User: How can an antibody grip a surface where greasy side chains and exposed strand backbone lie among polar and charged groups? The target is an Sm domain-containing protein from Trichonephila clavata.

Target: MSATVDNVPIVNPRPFLRSLVGKWVIMKLKWGLTLKGRLVISDQYVNIQLDLVEIYDGETLLSHTHTILIRCNSMVYIHELHDEECEKIVSNWQSRGEFHEIQQQG

Starting Fv: VH: QVQLEQSGAEVKKPGSSVKVSCKASGPHFKAYEFSWVRQAPGQGLEWMGRIDADDGETNYAQKFQGRVTFTADKSTATSYMELRSLKSEDTAVYYCARALPFIINGPMDVWGLGTTVTVSS VL: DIVMTQSPLSLPVIPGEPASISCRSSQSLQNNFGNNFLDWYLQKPGQSPQLLIYLASNRASGVPDRFSGSGSGTDFTLTISRVEAEDVGVYYCLQNYDEDSYTFGGGTKLEIK

Co-folded model of the target and the binder:
């Protein structure tokens, strides 16, 4: 199965991105990779910060990391993860013993 | 297991050039941004520059400007570093390292084993 | 270029004891988000460097939790809460704030006493 950018509608990302802060998101990159993580910060022009990030090629998890800063021009689309996927990514990070950092921040 | 494979050791005369290769391999996604870092015997690490393998854009450290050329083949995830007009002080181990291109100034999270270049008359 | 100054140059430690390494930069490494572009690398004897910490405080995958990074702006610290024999080697900080000119600190050699 291949994903294509033709399936993604063009939307105004600024107000939509602000609505996603604090939520678990999925982001498609122009190289075809997919990131799943928690949106921490978006500046209005340039950069996006994700936390507790999983990096995918299709369905295959390639790597995971706590924090990355993403060049905005690398993003094809972003949207909120479905509830079932949120539960899965939270479970993945809990099994790694590293999810406590989010739950401990006020 | 090593995921950046560098070419073998080189012995060079002063005034000549050396070209070192670095191929990313393995089950992980390809490295698209390579840094080159060298280490003279008994010395610390020295960043030489980086290349974006996707578009070929380079940043060279000022010390090497005019003497070094990086190239990259994005289809094979291979970077090349050519250092010209070699001097004895260019004797060092030369490392390639990979960063992920979508991460702003991302860390060098994968390193090659190094290529020893010896410059002697 | 941004100058990175590490101290101490040599750090003999007793296994099981804590260790701290300082790194100072000649200008702020902090971006508009408050992120600090400071990495820590370890080079064990006879090996390539390996990433320990990025963005000042984030552990790289597989790095034991006894390693932690702290600091902001121009003053950064790597802390090992309990040194083990396998931790010997040379520790380098790196600034990657200036994308035209990354610079390493001079290194700190950690040795078992």
């Amino acid at each position: 199965m291949s994903a294509t950018v033709d399936n993604v509608p063009i939307v105004n990302p600024r107000p939509f991105l602000r609505s996603l802060v604090g939520k678990w998101v999925i982001m498609k990159l122009k190289w075809g990779l997919t990131l799943k993580g928690r949106l921490v910060i978006s500046d209005q022009y340039v950069n996006i910060q994700l936390d507790l990030v999983e990096i995918y090629d299709g369905e295959t998890l390639l790597s995971h990391t706590h924090t990355i800063l993403i060049r905005c021009n690398s993003m094809v689309y972003i949207h909120e993860l479905h509830d079932e996927e949120c539960e899965k990514i939270v479970s993945n990070w809990q099994s790694r013993g590293e999810f406590h950092e989010i739950q401990q921040q006020g | 297991q090593v995921q950046l494979e560098q070419s073998g050791a080189e012995v060079k005369k002063p005034g000549s050039s050396v070209k070192v290769s670095c191929k990313a391999s393995g089950p992980h996604f390809k490295a698209y941004e390579f840094s080159w870092v060298r280490q003279a015997p008994g010395q610390g690490l020295e960043w030489m520059g980086r290349i974006d393998a996707d578009d070929g854009e380079t940043n060279y450290a000022q010390k090497f400007q005019g003497r070094v050329t990086f190239t990259a083949d994005k289809s094979t995830a291979t970077s090349y570093m050519e250092l010209r007009s070699l001097k004895s002080e260019d004797t060092a181990v030369y490392y390639c390292a990979r960063a992920l291109p979508f991460i702003i100034n991302g860390p060098m999270d994968v390193w090659g084993l190094g290529t020893t270049v010896t410059v002697s008359s | 270029d941004i100058v990175m100054t590490q101290s101490p140059l040599s750090l003999p430690v007793i296994p099981g004891e804590p260790a701290s390494i300082s790194c100072r930069s000649s200008q702020s490494l902090q971006n508009n988000f408050g992120n600090n572009f400071l990495d820590w690398y370890l080079q064990k004897p006879g090996q390539s460097p390996q990433l320990l910490i990025y963005l000042a405080s984030n552990r790289a995958s597989g790095v034991p939790d006894r390693f932690s990074g702290s600091g902001s702006g121009t003053d950064f610290t790597l802390t090992i809460s309990r040194v083990e024999a396998e931790d010997v080697g040379v520790y380098y900080c790196l600034q990657n704030y200036d994308e035209d000119s990354y610079t390493f600190g001079g290194g700190t050699k950690l040795e078992i006493k």

Expert: It has to cover the nonpolar patches while offering partners to the polar groups it takes away from water. The structures and the effect of every sequence change are computed predictions, not measurements. Numbering runs sequentially along each chain, and VH or VL marks the antibody's residues. Each design is compared with the reference, the best design so far.

User: What does VH I103L do?

Expert: VH Ile103, in CDR-H3, rests against target Ile68. The design is predicted to bind worse, so isoleucine stays. Leucine still touches Ile68 and also reaches target Leu69, while VH His28 and Lys30 pick up target Asp57 and Trp31. These added contacts do not explain the decline.

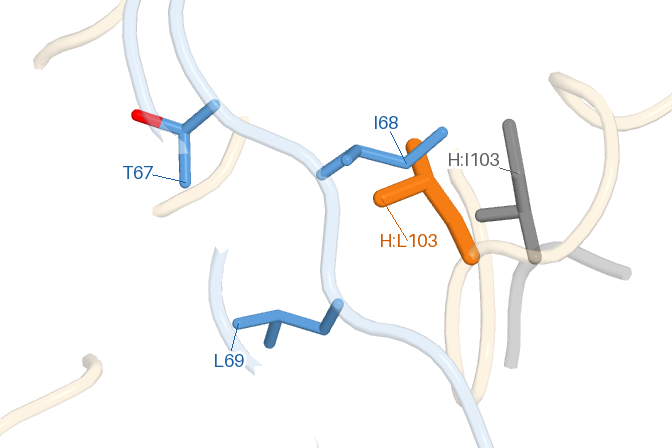
VH I103L near target Thr67, Ile68 and Leu69, with the old side chain gray, the new one orange and target residues blue. In every panel, a dashed line is a polar contact in that particular model; only those that persist from model to model count as bonds in the text.

User: What about VL F33T?

Expert: VL Phe33, in CDR-L1, lies against target Ile41 and Asp43. Predicted binding is essentially unchanged, and the replacement is not adopted. Threonine keeps Asp43 but loses Ile41. New contacts, VH His28 with target Asp57 and VL Tyr54 with target Thr67, may offset that loss.

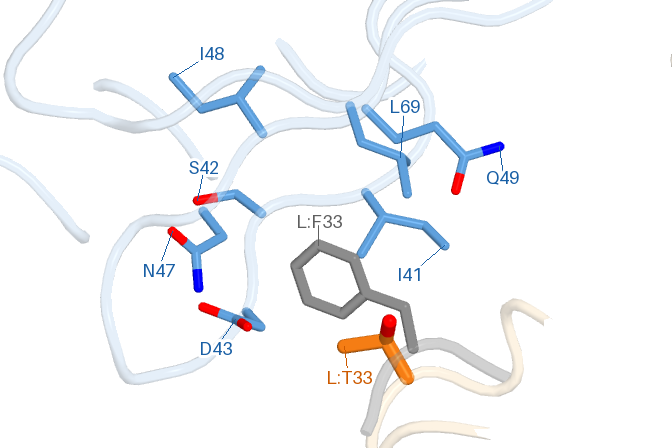
VL F33T beside target Ile41, Ser42 and Asp43.

User: And VH F102I, I103T and I104M together?

Expert: In CDR-H3, VH Phe102 nestles among target Leu29, Trp31, Leu35, Ile55 and Ile68. VH Ile103 touches target Ile68, and VH Ile104 meets target Asn47, Leu69, Ile70 and Arg71. VH Phe102 and Ile104 also form backbone-to-backbone hydrogen bonds with Arg71 and Leu69, respectively. This design is a poorer predicted binder and is set aside. Its placement on the target is uncertain. Reshaping three adjacent side chains may disturb the backbone pairing, but no single replacement can be blamed.

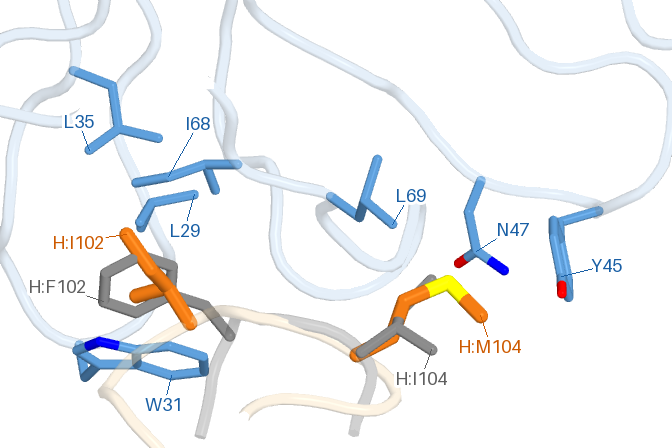
VH F102I and I104M with target Leu29, Trp31, Asn47 and Leu69.

User: What happens with VH F102W alone?

Expert: VH Phe102 occupies that nonpolar patch around target Leu29 and Trp31. The modelled interaction gets weaker, so phenylalanine remains. No reliable arrangement of the complex emerges. Tryptophan is also aromatic, but its double ring may be too bulky here.

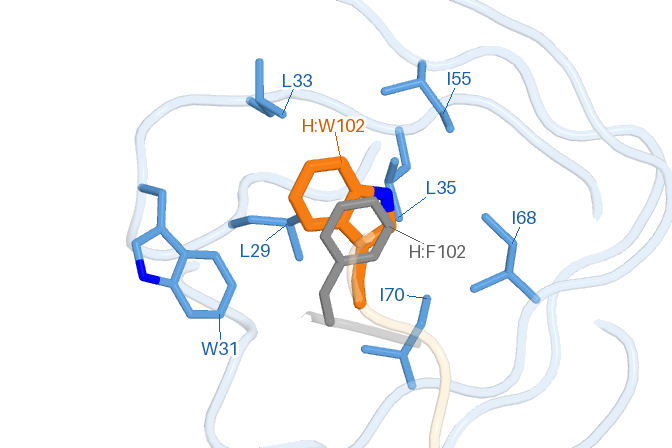
VH F102W among target Leu29, Trp31, Leu35 and Ile68.

User: How does VH F29V fare?

Expert: VH Phe29, in CDR-H1, leans on target Leu33 and Ile55. The replacement is predicted to boost binding, and this design becomes the reference. Valine makes no lasting target contact, but neighboring VH Lys30 gains a salt bridge to target Asp57, while VH Phe102 loses target Ile55. The smaller side chain may let the loop settle more favorably.

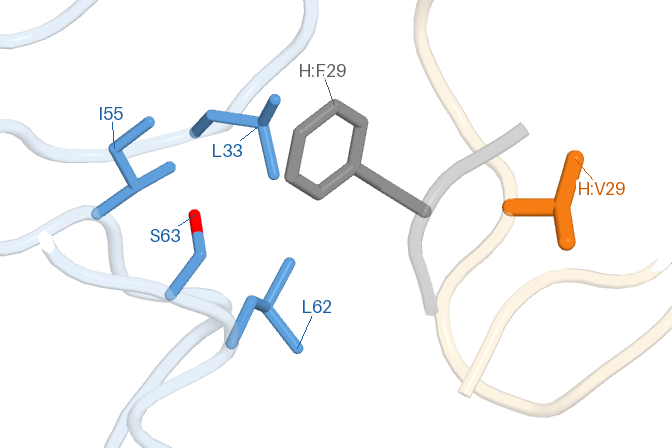
VH F29V near target Leu33, Ile55 and Leu62.

User: What about VH F102M with VL Y54L and E99F?

Expert: VH Phe102 now touches target Leu29, Trp31 and Leu35. The framework residue VL Tyr54 hydrogen-bonds to target Thr65 and the backbone of Thr67, and VL Glu99 in CDR-L3 forms a salt bridge with target Arg71. The design is predicted to bind far worse and is dropped. Its contacts cannot be assigned with confidence. Giving up ring packing, hydrogen bonds and a charge pair at once is a plausible cause.

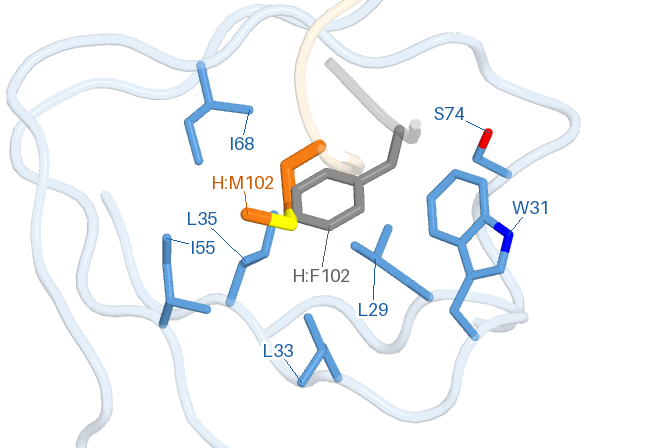
VH F102M among target Leu29, Trp31 and Leu35.

User: And VH A31I, L100Y and F102D?

Expert: VH Ala31 in CDR-H1 sits against target Trp31, VH Leu100 in CDR-H3 grazes target Ile55, and VH Phe102 covers target Leu29, Trp31 and Leu35. The modelled interaction gets much weaker, leaving the reference in place. The antibody finds no dependable position. Burying a charged aspartate among nonpolar groups is probably costly, though the two enlarged side chains may contribute.

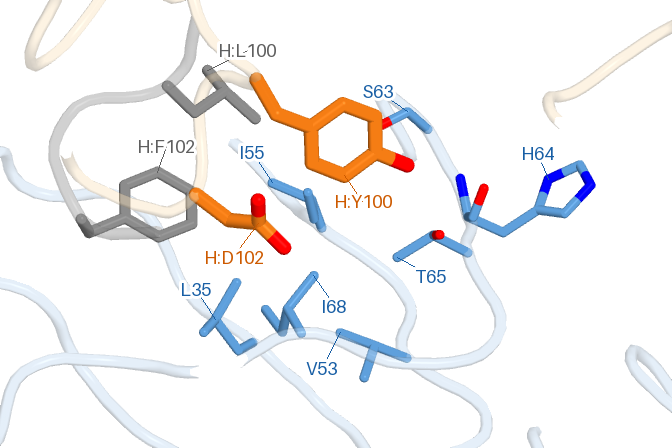
VH F102D and L100Y laid onto the reference's pose, near target Leu35, Ile55 and Ile68.

User: What follows from VH D54E and P101F plus VL S101V?

Expert: VH Asp54 in CDR-H2 only brushes target Trp31, while VH Pro101 in CDR-H3 presses against it. VL Ser101 in CDR-L3 has no regular partner on the target. This is a far poorer predicted binder and is not kept.

VH Glu54 and Phe101 both touch Trp31. The glutamate hydrogen-bonds to it, and the phenylalanine's backbone bonds to target Arg71. VH Glu33 gains a salt bridge to Arg71, but VH Ala31 loses Trp31 and VL Tyr54 loses its bond to target Thr67. These exchanges do not account for so large a drop.

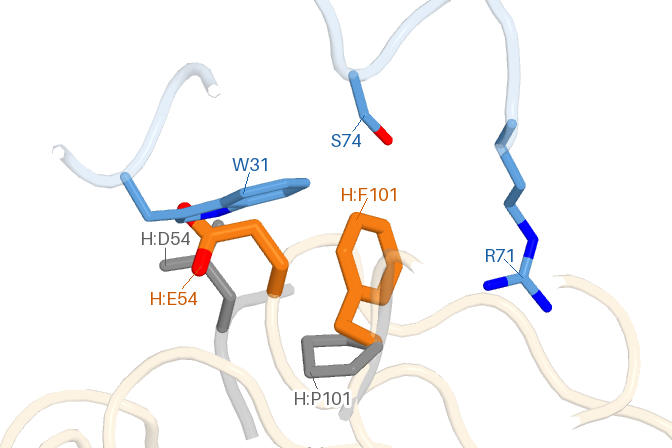
VH P101F and D54E with target Trp31, Arg71 and Ser74.

User: What does VL Y54W do?

Expert: VL Tyr54 makes hydrogen bonds to target Thr65 and the Thr67 backbone. The design is predicted to bind better and becomes the reference, with VH F29V retained. Tryptophan lies against target Thr65 and Ile68, and VL Asn58 in CDR-L2 takes over the bond to the Thr67 backbone. The broader ring probably adds nonpolar coverage while that backbone group keeps a partner.

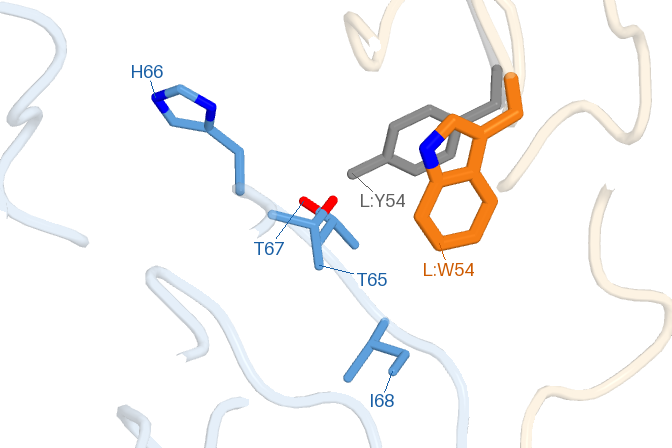
VL Y54W beside target Thr65, His66, Thr67 and Ile68.

User: How about VH I104L with VL N35D and E99Q?

Expert: VH Ile104 touches target Asn47 and Leu69 through Arg71, pairing backbones with Leu69. VL Asn35 in CDR-L1 also meets Leu69, and VL Glu99 now just skims Arg71. The combination is predicted to diminish binding sharply and is discarded. The bound geometry is unresolved. A new charge beside Leu69 or altered branching in CDR-H3 could be responsible, but the effects cannot be separated.

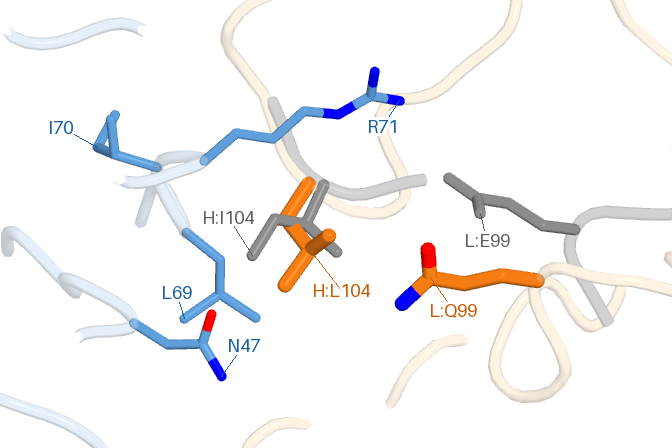
VH I104L and VL E99Q with target Asn47, Leu69, Ile70 and Arg71.

User: And VH F102Y and I104S with VL N35L?

Expert: In this reference, VH Phe102 contacts target Leu29, Trp31, Leu35 and Ile68 and pairs backbones with Arg71. VH Ile104 and VL Asn35 sit around target Leu69 as just described. The modelled interaction gets stronger, and all three replacements join the reference.

VH Tyr102 touches target Leu29, Trp31 and Leu33, and both backbone pairings persist. VH Ser104 adds hydrogen bonds to target Asn47 and the Arg71 backbone. VL Leu35 covers target Gln49 and Leu69, and VL Phe33 spreads onto target Ser42, Asn47 and Gln49, although VL Leu55 loses Leu69. Serine may satisfy polar groups while leucine supplies greasy contact, but the credit belongs to the set.

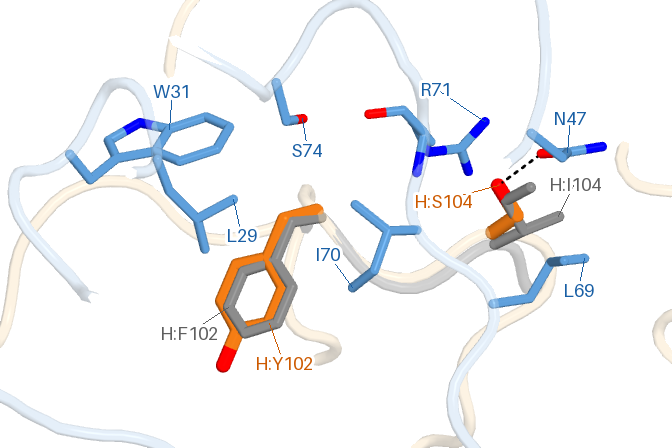
VH F102Y and I104S with target Leu29, Trp31, Asn47, Leu69 and Arg71.

User: What does the reversal VH V29F do?

Expert: VH Val29 has no persistent contact with the target. The design is predicted to bind far worse, so valine stays. There is no trustworthy pose to inspect. Valine is now favored over phenylalanine in two backgrounds, which suggests that the ring hinders how CDR-H1 sits.

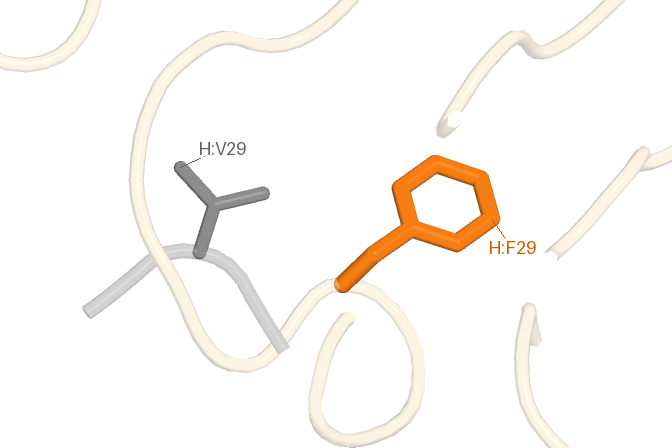
VH V29F laid onto the reference's pose, with no target residue close enough to draw.

User: What about VH P101S?

Expert: VH Pro101 rests on target Trp31, and its backbone hydrogen-bonds to target Arg71. The modelled interaction stays about as strong, and proline is retained. Serine only brushes those two residues, and VH His28 loses target Leu62. The contacts do not show why these losses cost so little.

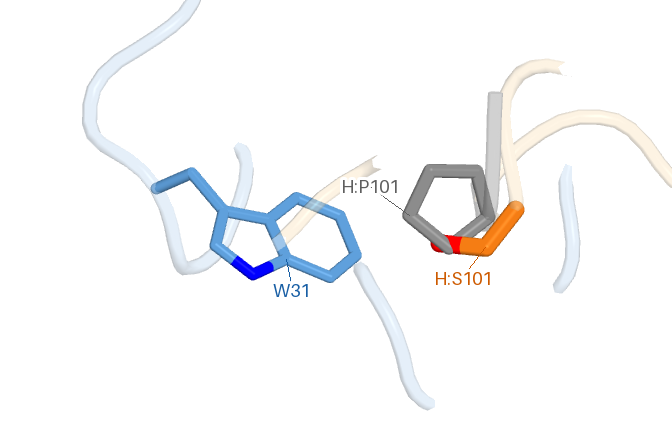
VH P101S beside target Trp31.

User: And VH Y102S with VL F37K and N58F?

Expert: VH Tyr102 covers target Leu29, Trp31 and Leu33 and pairs with the Arg71 backbone. VL Phe37 in CDR-L1 touches target Leu69, and VL Asn58 hydrogen-bonds to target Thr65 and the Thr67 backbone. This is a much poorer predicted binder, so the reference stands. How it would dock is unclear. Each replacement looks mismatched: serine removes a ring, lysine brings charge to a leucine, and phenylalanine lacks asparagine's polar amide.

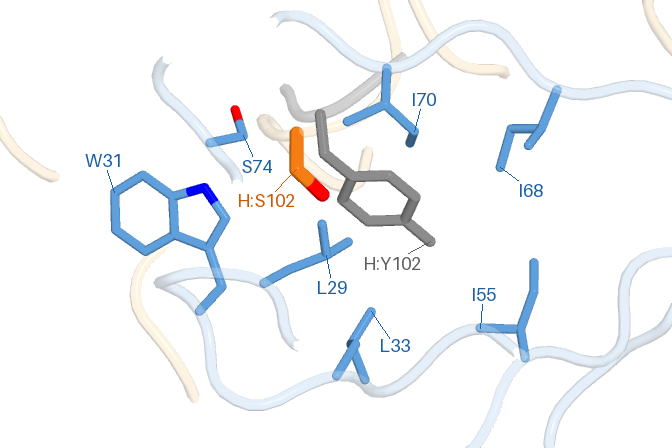
VH Y102S among target Leu29, Trp31 and Leu33.

User: How does VL L55F fare?

Expert: VL Leu55, in CDR-L2, now lies against target Thr67. The replacement is predicted to diminish binding and is not carried forward. Phenylalanine touches target Ile68 and Leu69 instead, while VL Leu35 picks up Thr67. The contacts give no clear cause, though the ring may crowd an already covered strand.

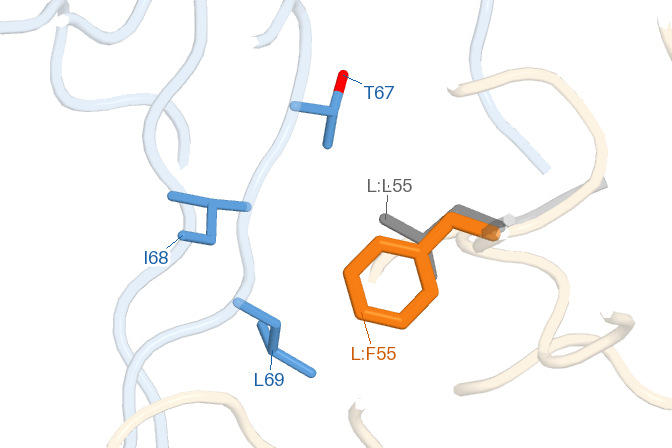
VL L55F beside target Thr67, Ile68 and Leu69.

User: What about VH K30R and S104A with VL L55F?

Expert: VH Lys30 in CDR-H1 grazes target Trp31, VH Ser104 hydrogen-bonds to target Asn47 and the backbones of Leu69 and Arg71, and VL Leu55 touches target Thr67. The design is predicted to bind worse and is not kept.

VH Arg30 finds no stable partner, and VH His28 loses target Asp57 and Leu62. VH Ala104 touches Leu69 and Arg71 but keeps only the Leu69 hydrogen bond. VL Phe55 spans target Thr67 through Leu69, and VL Asn31 gains a bond to target Gln49. Losing the serine hydroxyl may matter, but VL L55F is already unfavorable alone.

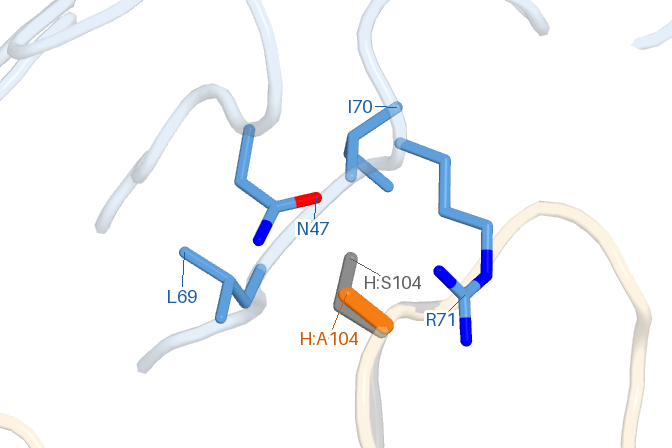
VH S104A with target Asn47, Leu69, Ile70 and Arg71.

User: Which design is best overall?

Expert: The one carrying VH F29V, F102Y and I104S with VL N35L and Y54W. It is predicted to bind far better than the start, and its interface is modelled with confidence.

Its sequence: VH: QVQLEQSGAEVKKPGSSVKVSCKASGPHVKAYEFSWVRQAPGQGLEWMGRIDADDGETNYAQKFQGRVTFTADKSTATSYMELRSLKSEDTAVYYCARALPYISNGPMDVWGLGTTVTVSS VL: DIVMTQSPLSLPVIPGEPASISCRSSQSLQNNFGLNFLDWYLQKPGQSPQLLIWLASNRASGVPDRFSGSGSGTDFTLTISRVEAEDVGVYYCLQNYDEDSYTFGGGTKLEIK

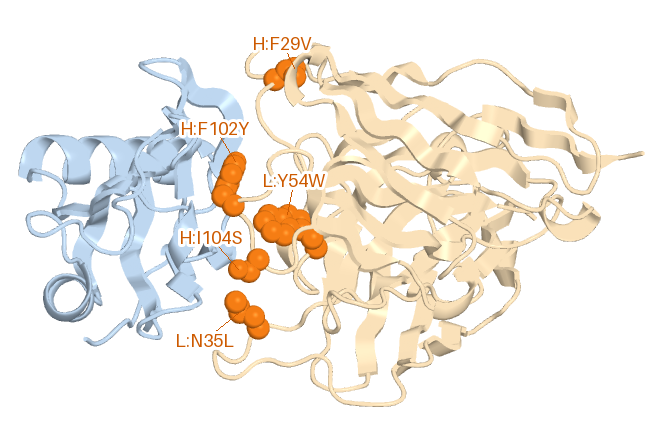
The whole final complex, with the target pale blue, the binder pale orange and side chains that differ from the start as orange spheres.

User: So what does this target want from a binder?

Expert: The predictions favor a CDR-H3 that pairs its backbone with target Leu69 and Arg71. VH 102 does best with a single aromatic ring, phenylalanine or tyrosine, against target Leu29 and Trp31, and VH 103 prefers isoleucine to leucine. A small hydrogen-bonding serine at VH 104 and a nonpolar leucine at VL 35 are favored as a set with VH Tyr102.

Around that core, the best design places VL Trp54 on target Thr65 and Ile68, VL Phe37 on target Leu69, polar VL Asn58 by target Thr65 and Thr67, and acidic VL Glu99 by target Arg71. VL 33 tolerates threonine, and VH 101 tolerates serine.

The predictions disfavor phenylalanine at VH 29 or VL 55 and tryptophan at VH 102. On evidence from combined replacements only, they also argue against removing the VH 102 ring or placing charge beside target Leu69. Matching each patch in size and polarity appears to count for more than simply adding contacts.